# Side-chain substitutions in a minibinder against a DUF192 protein

The target is a DUF192 domain-containing protein from Alphaproteobacteria.

Target sequence: MQRVAVAFVVMLTASLSATAAEVQPLEIVTKSGVHVFSVEMAKTEQERATGLMYRKELAEGRGMLFDFSPEQQVSMWMKNTFIPLDMIFIRSDGRILRIAENTEPHSEKIISSGGLAKGVLEVIGGTARKYGIQAGDRVAHPLFGTR

Starting binder sequence: DLIERKARLAENLIEFLEELEGMDEEAKEKVIENLREYVRELREMKENGASEEEVKRKIREKKREFLEVLEENGVLEQLLKLVGDYIEYLFSDQ

Structure prediction before any mutation:
Amino acid sequence: MQRVAVAFVVMLTASLSATAAEVQPLEIVTKSGVHVFSVEMAKTEQERATGLMYRKELAEGRGMLFDFSPEQQVSMWMKNTFIPLDMIFIRSDGRILRIAENTEPHSEKIISSGGLAKGVLEVIGGTARKYGIQAGDRVAHPLFGTR
Amino acid sequence: DLIERKARLAENLIEFLEELEGMDEEAKEKVIENLREYVRELREMKENGASEEEVKRKIREKKREFLEVLEENGVLEQLLKLVGDYIEYLFSDQ
Repeated sequence: MQRVAVAFVVMLTASLSATAAEVQPLEIVTKSGVHVFSVEMAKTEQERATGLMYRKELAEGRGMLFDFSPEQQVSMWMKNTFIPLDMIFIRSDGRILRIAENTEPHSEKIISSGGLAKGVLEVIGGTARKYGIQAGDRVAHPLFGTR
Repeated sequence: DLIERKARLAENLIEFLEELEGMDEEAKEKVIENLREYVRELREMKENGASEEEVKRKIREKKREFLEVLEENGVLEQLLKLVGDYIEYLFSDQ
């Protein structure tokens, strides 16, 4: 019963979400240098639940930043996700807490932040290894007050 | 196979709970025990040739039991916030 009522509201917000080609720059400072990404934002509960589901490709240098404000324990999964992803869990101060590399497409295993995260950055699998991105590296983005 | 998918989902949640910090250990054990019983009951139904509709009714019944176990052990809000979408899928018709 409640899902039917939510569906009416979702239809209205879904048409607004269809215009969300908005991307923002995000930078990761590593030992090898500064790496820039163009990220879509997932701010609402619905946007976070969908994430990168059903995407058939994700270009290098693109990603999605999930806003989990305020900082909290976070769980993610690869349900309905066709491409392998690196999941980068980020503390409120912009430091990388943990990275789950090359997550298995379609996997329904629960992937935990392992601590308090304010954001999760999802990028194409293999990105962290390619650029030497590690726990403790700094992410520059307004979500974290670091840009 | 619906039953084996639910069994795998329950096993994944159990594994997650075993590693989860900040949850009362007695509550954790009771939640895990309930999930194991869910799997056992579904597999018994499979062995006994239960119809798809009988299995779906059992899943709905076990969802109510599971949520009651969470509430009785004081972890309902904590787990719904952390893995609520997962719990919905675990006890869904799919």

All structures and outcomes described here are computed predictions, plausible but unconfirmed by measurement.

## Helix 4 and the scaffold

Were the binder to take on Y86L, the predicted result would be a large loss of binding. Tyr86, on binder helix 4, rests against target Trp77 and Ile110 and hydrogen-bonds to the backbone of target Glu108. With leucine, no reliable binding arrangement emerges, perhaps because both the ring and the hydroxyl are gone. The starting design remains the incumbent, the best so far and the basis of the next trial.

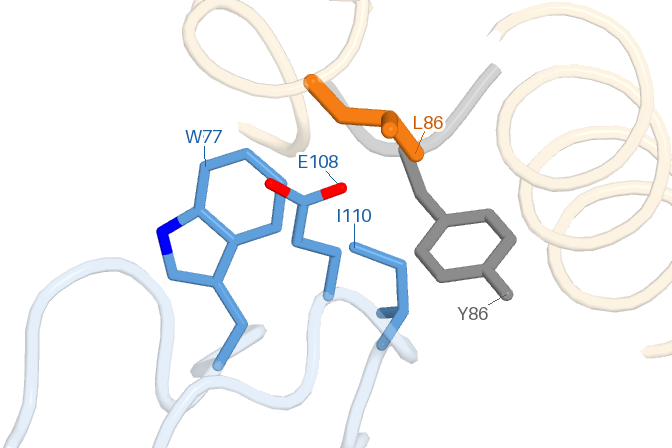
Y86L beside target Trp77, Glu108 and Ile110, with the old side chain gray, the new one orange and target residues blue. Each close-up shows one of several predicted models, with close polar atoms joined by dashes; only those that persist from model to model count as bonds in the text.

Under N34A, predicted affinity for the target holds roughly steady. Neither asparagine nor alanine at this helix 2 position makes lasting contact with the target, and the substitution is not retained.

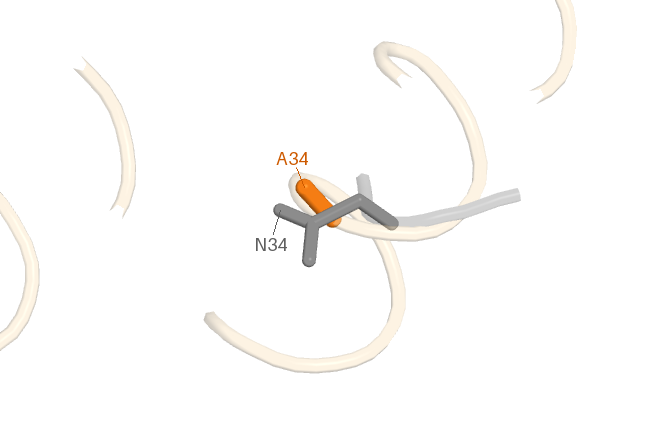
N34A, with no target residue near enough to draw.

As a result of L82E and D85W together, predicted affinity increases. Binder Leu82 lies against target Gln73 and Val74 and forms a backbone hydrogen bond with Ser75. Glutamate keeps the Gln73 contact and hydrogen-bonds to target Ser75 and Ser112, polar partners that suit a carboxylate. Binder Asp85 only grazes target Ala49 and Trp77, whereas the broad tryptophan ring settles against Ser75 and Trp77. Either substitution could account for the gain, and both enter the incumbent.

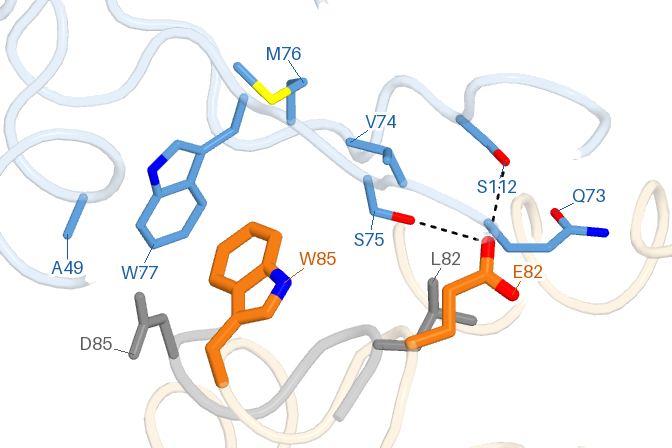
L82E and D85W among target residues including Gln73, Ser75, Trp77 and Ser112.

In this binder, Y86T is predicted to reduce binding sharply. The model can no longer place the binder with confidence. Threonine has a hydroxyl, but is probably too short to reach the target's Glu108 backbone or to replace the ring against Trp77 and Ile110.

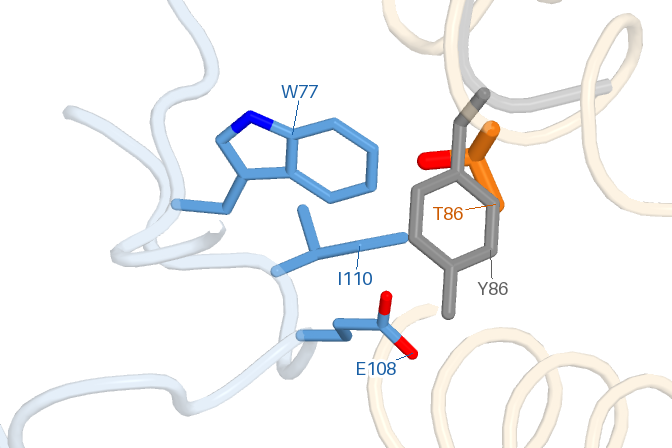
Y86T, superimposed on the earlier pose, with target Trp77, Glu108 and Ile110.

## The middle of helix 1

Were the binder to take on F16V, the expected result would be a severe loss of binding. Binder Phe16 lies against target Ile110 and Ser112, and the valine variant has no dependable docking position. A small, branched hydrophobic side chain apparently cannot cover the same surface.

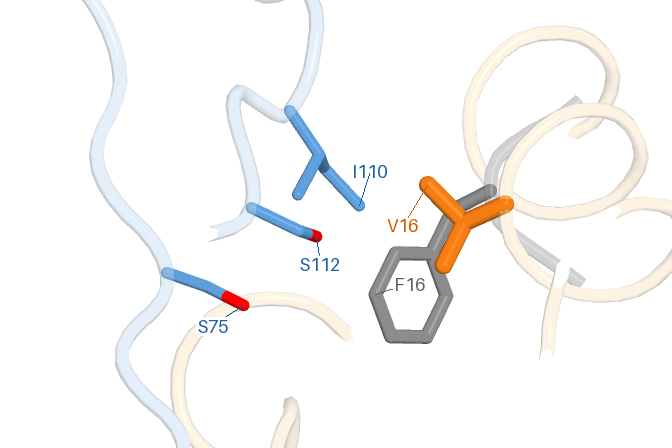
F16V with target Ser75, Ile110 and Ser112.

Under F16Q, modelled affinity goes down steeply, again without a well-defined complex. Glutamine is longer than valine, but polar and flexible. Together, the two trials suggest that target Ile110 needs a large nonpolar partner here.

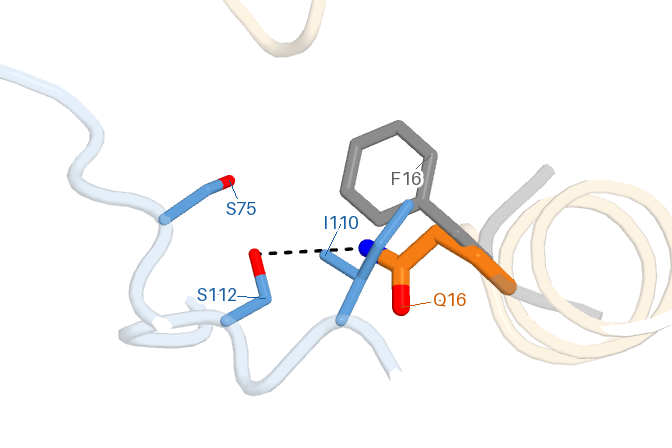
F16Q with target Ser75, Ile110 and Ser112.

As a result of N12E and W85M, computed affinity decreases greatly. In the incumbent, binder Asn12 hydrogen-bonds to the target's Glu108 backbone and touches Lys109, while binder Trp85 covers target Ser75 and Trp77. The variant cannot be reliably positioned. Repulsion from target Glu108 and loss of the indole ring are both plausible causes, which this trial cannot separate.

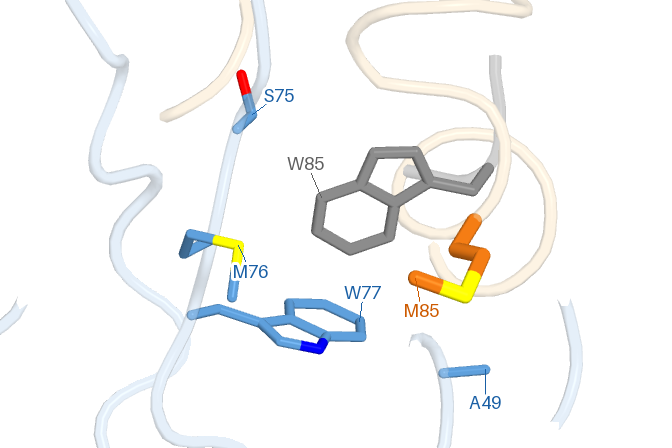
W85M with target Ala49, Ser75, Met76 and Trp77.

In this binder, E15Y reduces predicted binding. Binder Glu15 forms a salt bridge with target Lys109, whereas the uncharged tyrosine finds no stable partner. The lost charge pair probably explains the decline, and the incumbent stands.

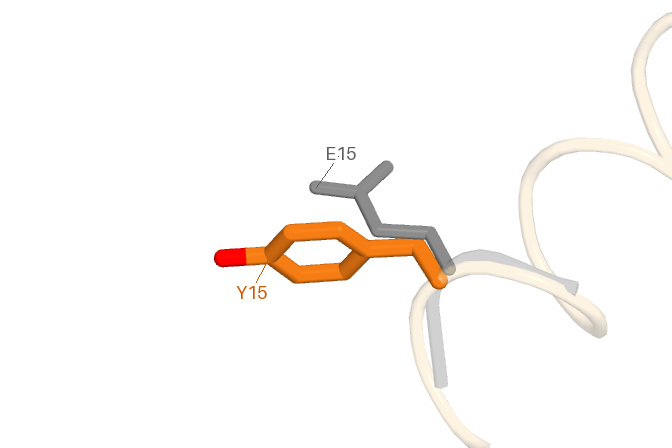
E15Y, with the old binder superimposed on the new pose and no target residue near enough to draw.

## Helix 2 and the contact with target Trp77

Were the binder to take on V31I, the predicted result would be an improvement in binding. Neither residue at this helix 2 position consistently touches the target, so the contacts do not explain the gain. Ile31 joins the incumbent.

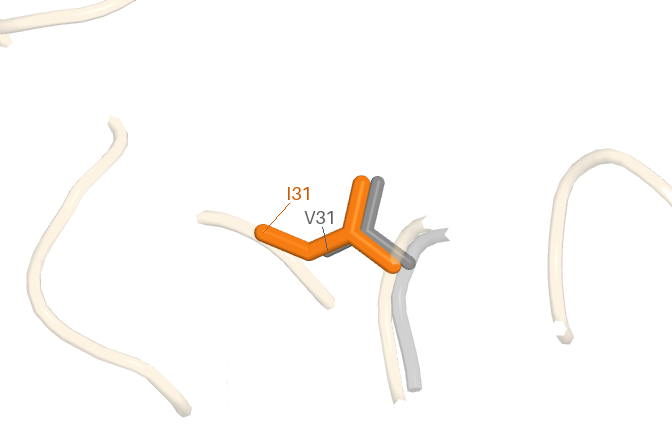
V31I, with no target residue near enough to draw.

Under W85P, predicted affinity goes down. Binder Trp85 now spans target Ser75, Met76 and Trp77, while proline merely brushes Trp77. Binder Phe16 and Glu82 also lose their contacts with target Ser112, although binder Tyr89 gains one with target Glu108. Proline offers less surface and, lacking a backbone amide hydrogen, may distort helix 4.

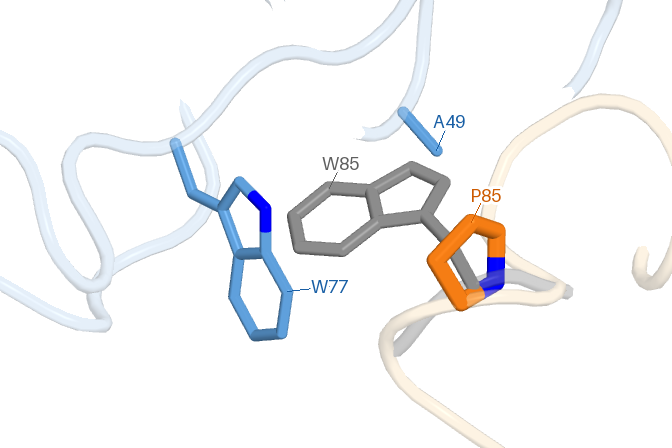
W85P with target Ala49 and Trp77, the old binder superimposed on the new pose.

## Around target Lys79 and Glu108

As a result of R5E, modelled affinity increases. Arg5, early in binder helix 1, has no persistent target contact, whereas glutamate forms a salt bridge with target Lys79. Binder Arg8 also gains a salt bridge with target Glu108, so charge complementarity is a likely explanation. At target Ser75, binder Trp85 gains a hydrogen bond and binder Glu82 exchanges its existing bond for a backbone one. Binder Phe16 and Tyr89 lose contact with target Ser112 and Lys79, respectively. The substitution is carried forward.

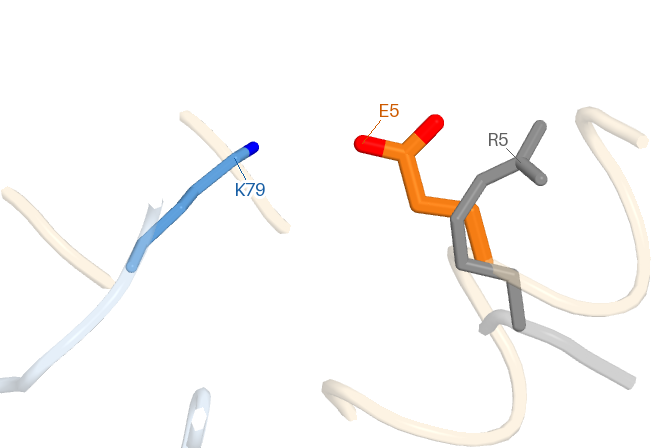
R5E with target Lys79.

In this binder, Y86W is expected to reduce binding drastically. No convincing complex remains. The bulkier indole probably cannot reproduce tyrosine's fit against target Trp77 and Ile110 or its bond to the Glu108 backbone, which suggests that aromatic character alone is insufficient.

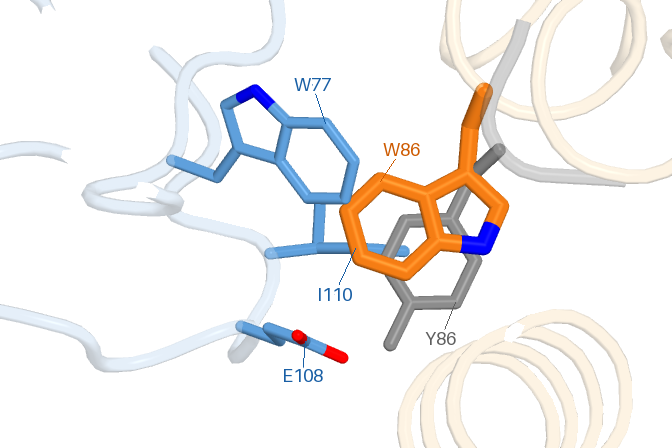
Y86W with target Trp77, Glu108 and Ile110.

Were the binder to take on R8H, the computed result would be a loss of binding. Histidine, shorter than arginine and mostly neutral, scarcely reaches target Glu108. That salt bridge disappears, as does the one between binder Glu5 and target Lys79, so the two pairs may support each other.

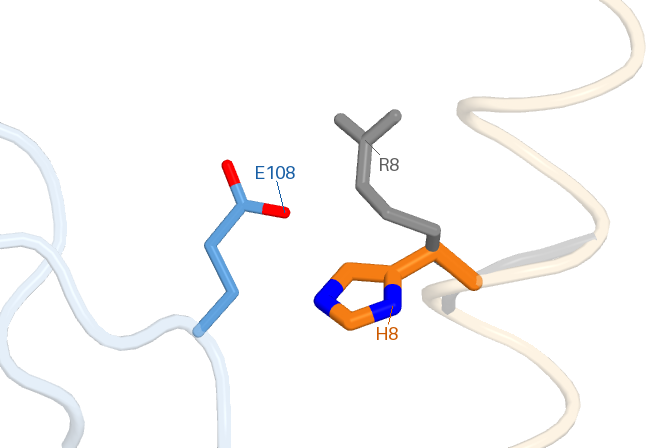
R8H with target Glu108, the old binder superimposed on the new pose.

## Across the target loops

Under E82Q and W85N, predicted affinity goes far down. In the incumbent, both binder positions hydrogen-bond to target Ser75, and between them they also engage target Gln73, Met76, Trp77 and Ser112. The variant's placement is uncertain. Removing the carboxylate, replacing the indole with a small amide, or both may be responsible.

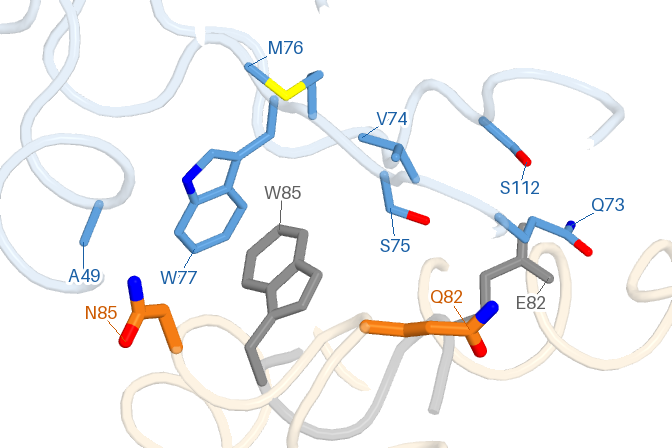
E82Q and W85N among target residues including Gln73, Ser75, Trp77 and Ser112.

As a result of N12Y and W85M, expected affinity decreases sharply. Binder Tyr12 touches target Glu108 and Lys109 but lacks asparagine's bond to the backbone. Binder Met85 only skims target Ala49, giving up tryptophan's contacts with Ser75 through Trp77. The binder shifts, losing its Glu5 salt bridge and its Glu82 backbone hydrogen bond. W85M appears in two unfavorable pairs but never alone, so its share remains unresolved.

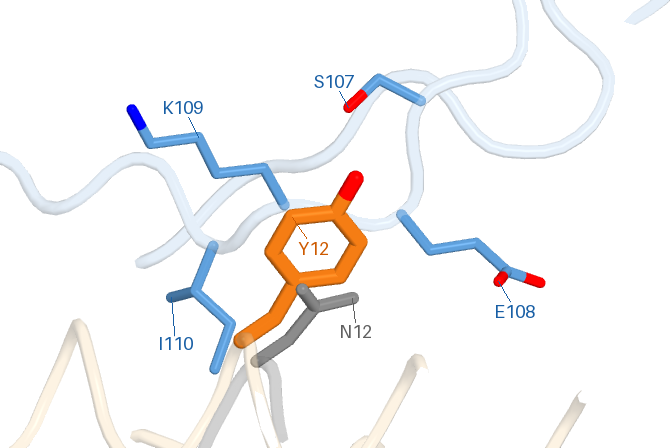
N12Y with target Ser107, Glu108, Lys109 and Ile110.

In this binder, Y86H greatly reduces predicted binding. Histidine sits against target Ser75, Trp77 and Ile110 but makes no bond to the Glu108 backbone. Binder Trp85 leaves target Ser75 and gains contact with Ala49, binder Glu82 trades its backbone bond with Ser75 for another hydrogen bond, and binder Tyr89 regains target Lys79. A smaller ring thus seems able to pack here without reproducing tyrosine's reach or preserving the neighboring contacts.

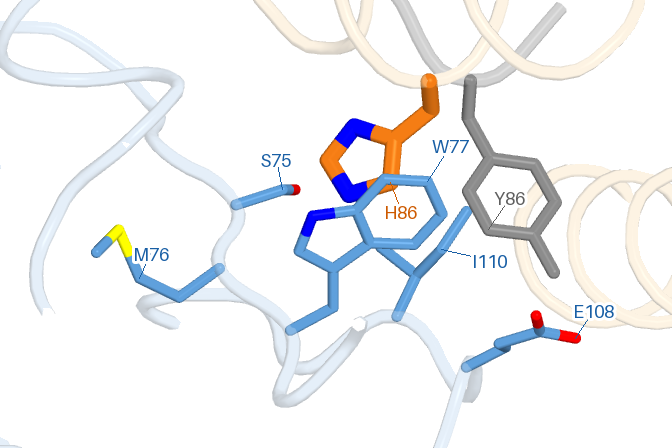
Y86H with target Ser75, Met76, Trp77, Glu108 and Ile110.

## The complete interface

The best design overall carries R5E, V31I, L82E and D85W. It is predicted to bind far better than the starting design, and its interface is modelled with confidence.

Final binder sequence: DLIEEKARLAENLIEFLEELEGMDEEAKEKIIENLREYVRELREMKENGASEEEVKRKIREKKREFLEVLEENGVLEQLLKEVGWYIEYLFSDQ

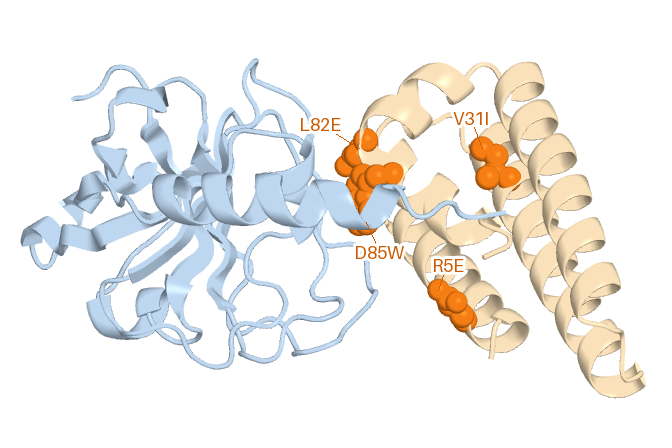
The final complex, with the target pale blue, the binder pale orange and side chains that differ from the start as orange spheres.

The predictions favor a binder that presents aromatic side chains from helices 1 and 4 to the target's loops. Binder Tyr86 appears to need both its packing against target Trp77 and Ile110 and its bond to the Glu108 backbone. Binder Phe16 supplies a large nonpolar face for target Ile110, and binder Trp85 a broad ring across target Ser75 through Trp77. Binder Leu9, Val83 and Tyr89 add packing, although no trial tests them.

Around this center, the predictions favor complementary charges: acidic binder residues at 5 and 15 for target Lys79 and Lys109, and arginine at 8 for target Glu108. Binder Asn12 and Glu82 provide hydrogen bonds, though neither is varied alone, and isoleucine is preferred to valine at 31 for reasons the contacts leave open. The predictions disfavor replacing binder Tyr86, even with tryptophan or histidine, placing small or polar residues at 16, introducing proline at 85, and breaking the salt bridges.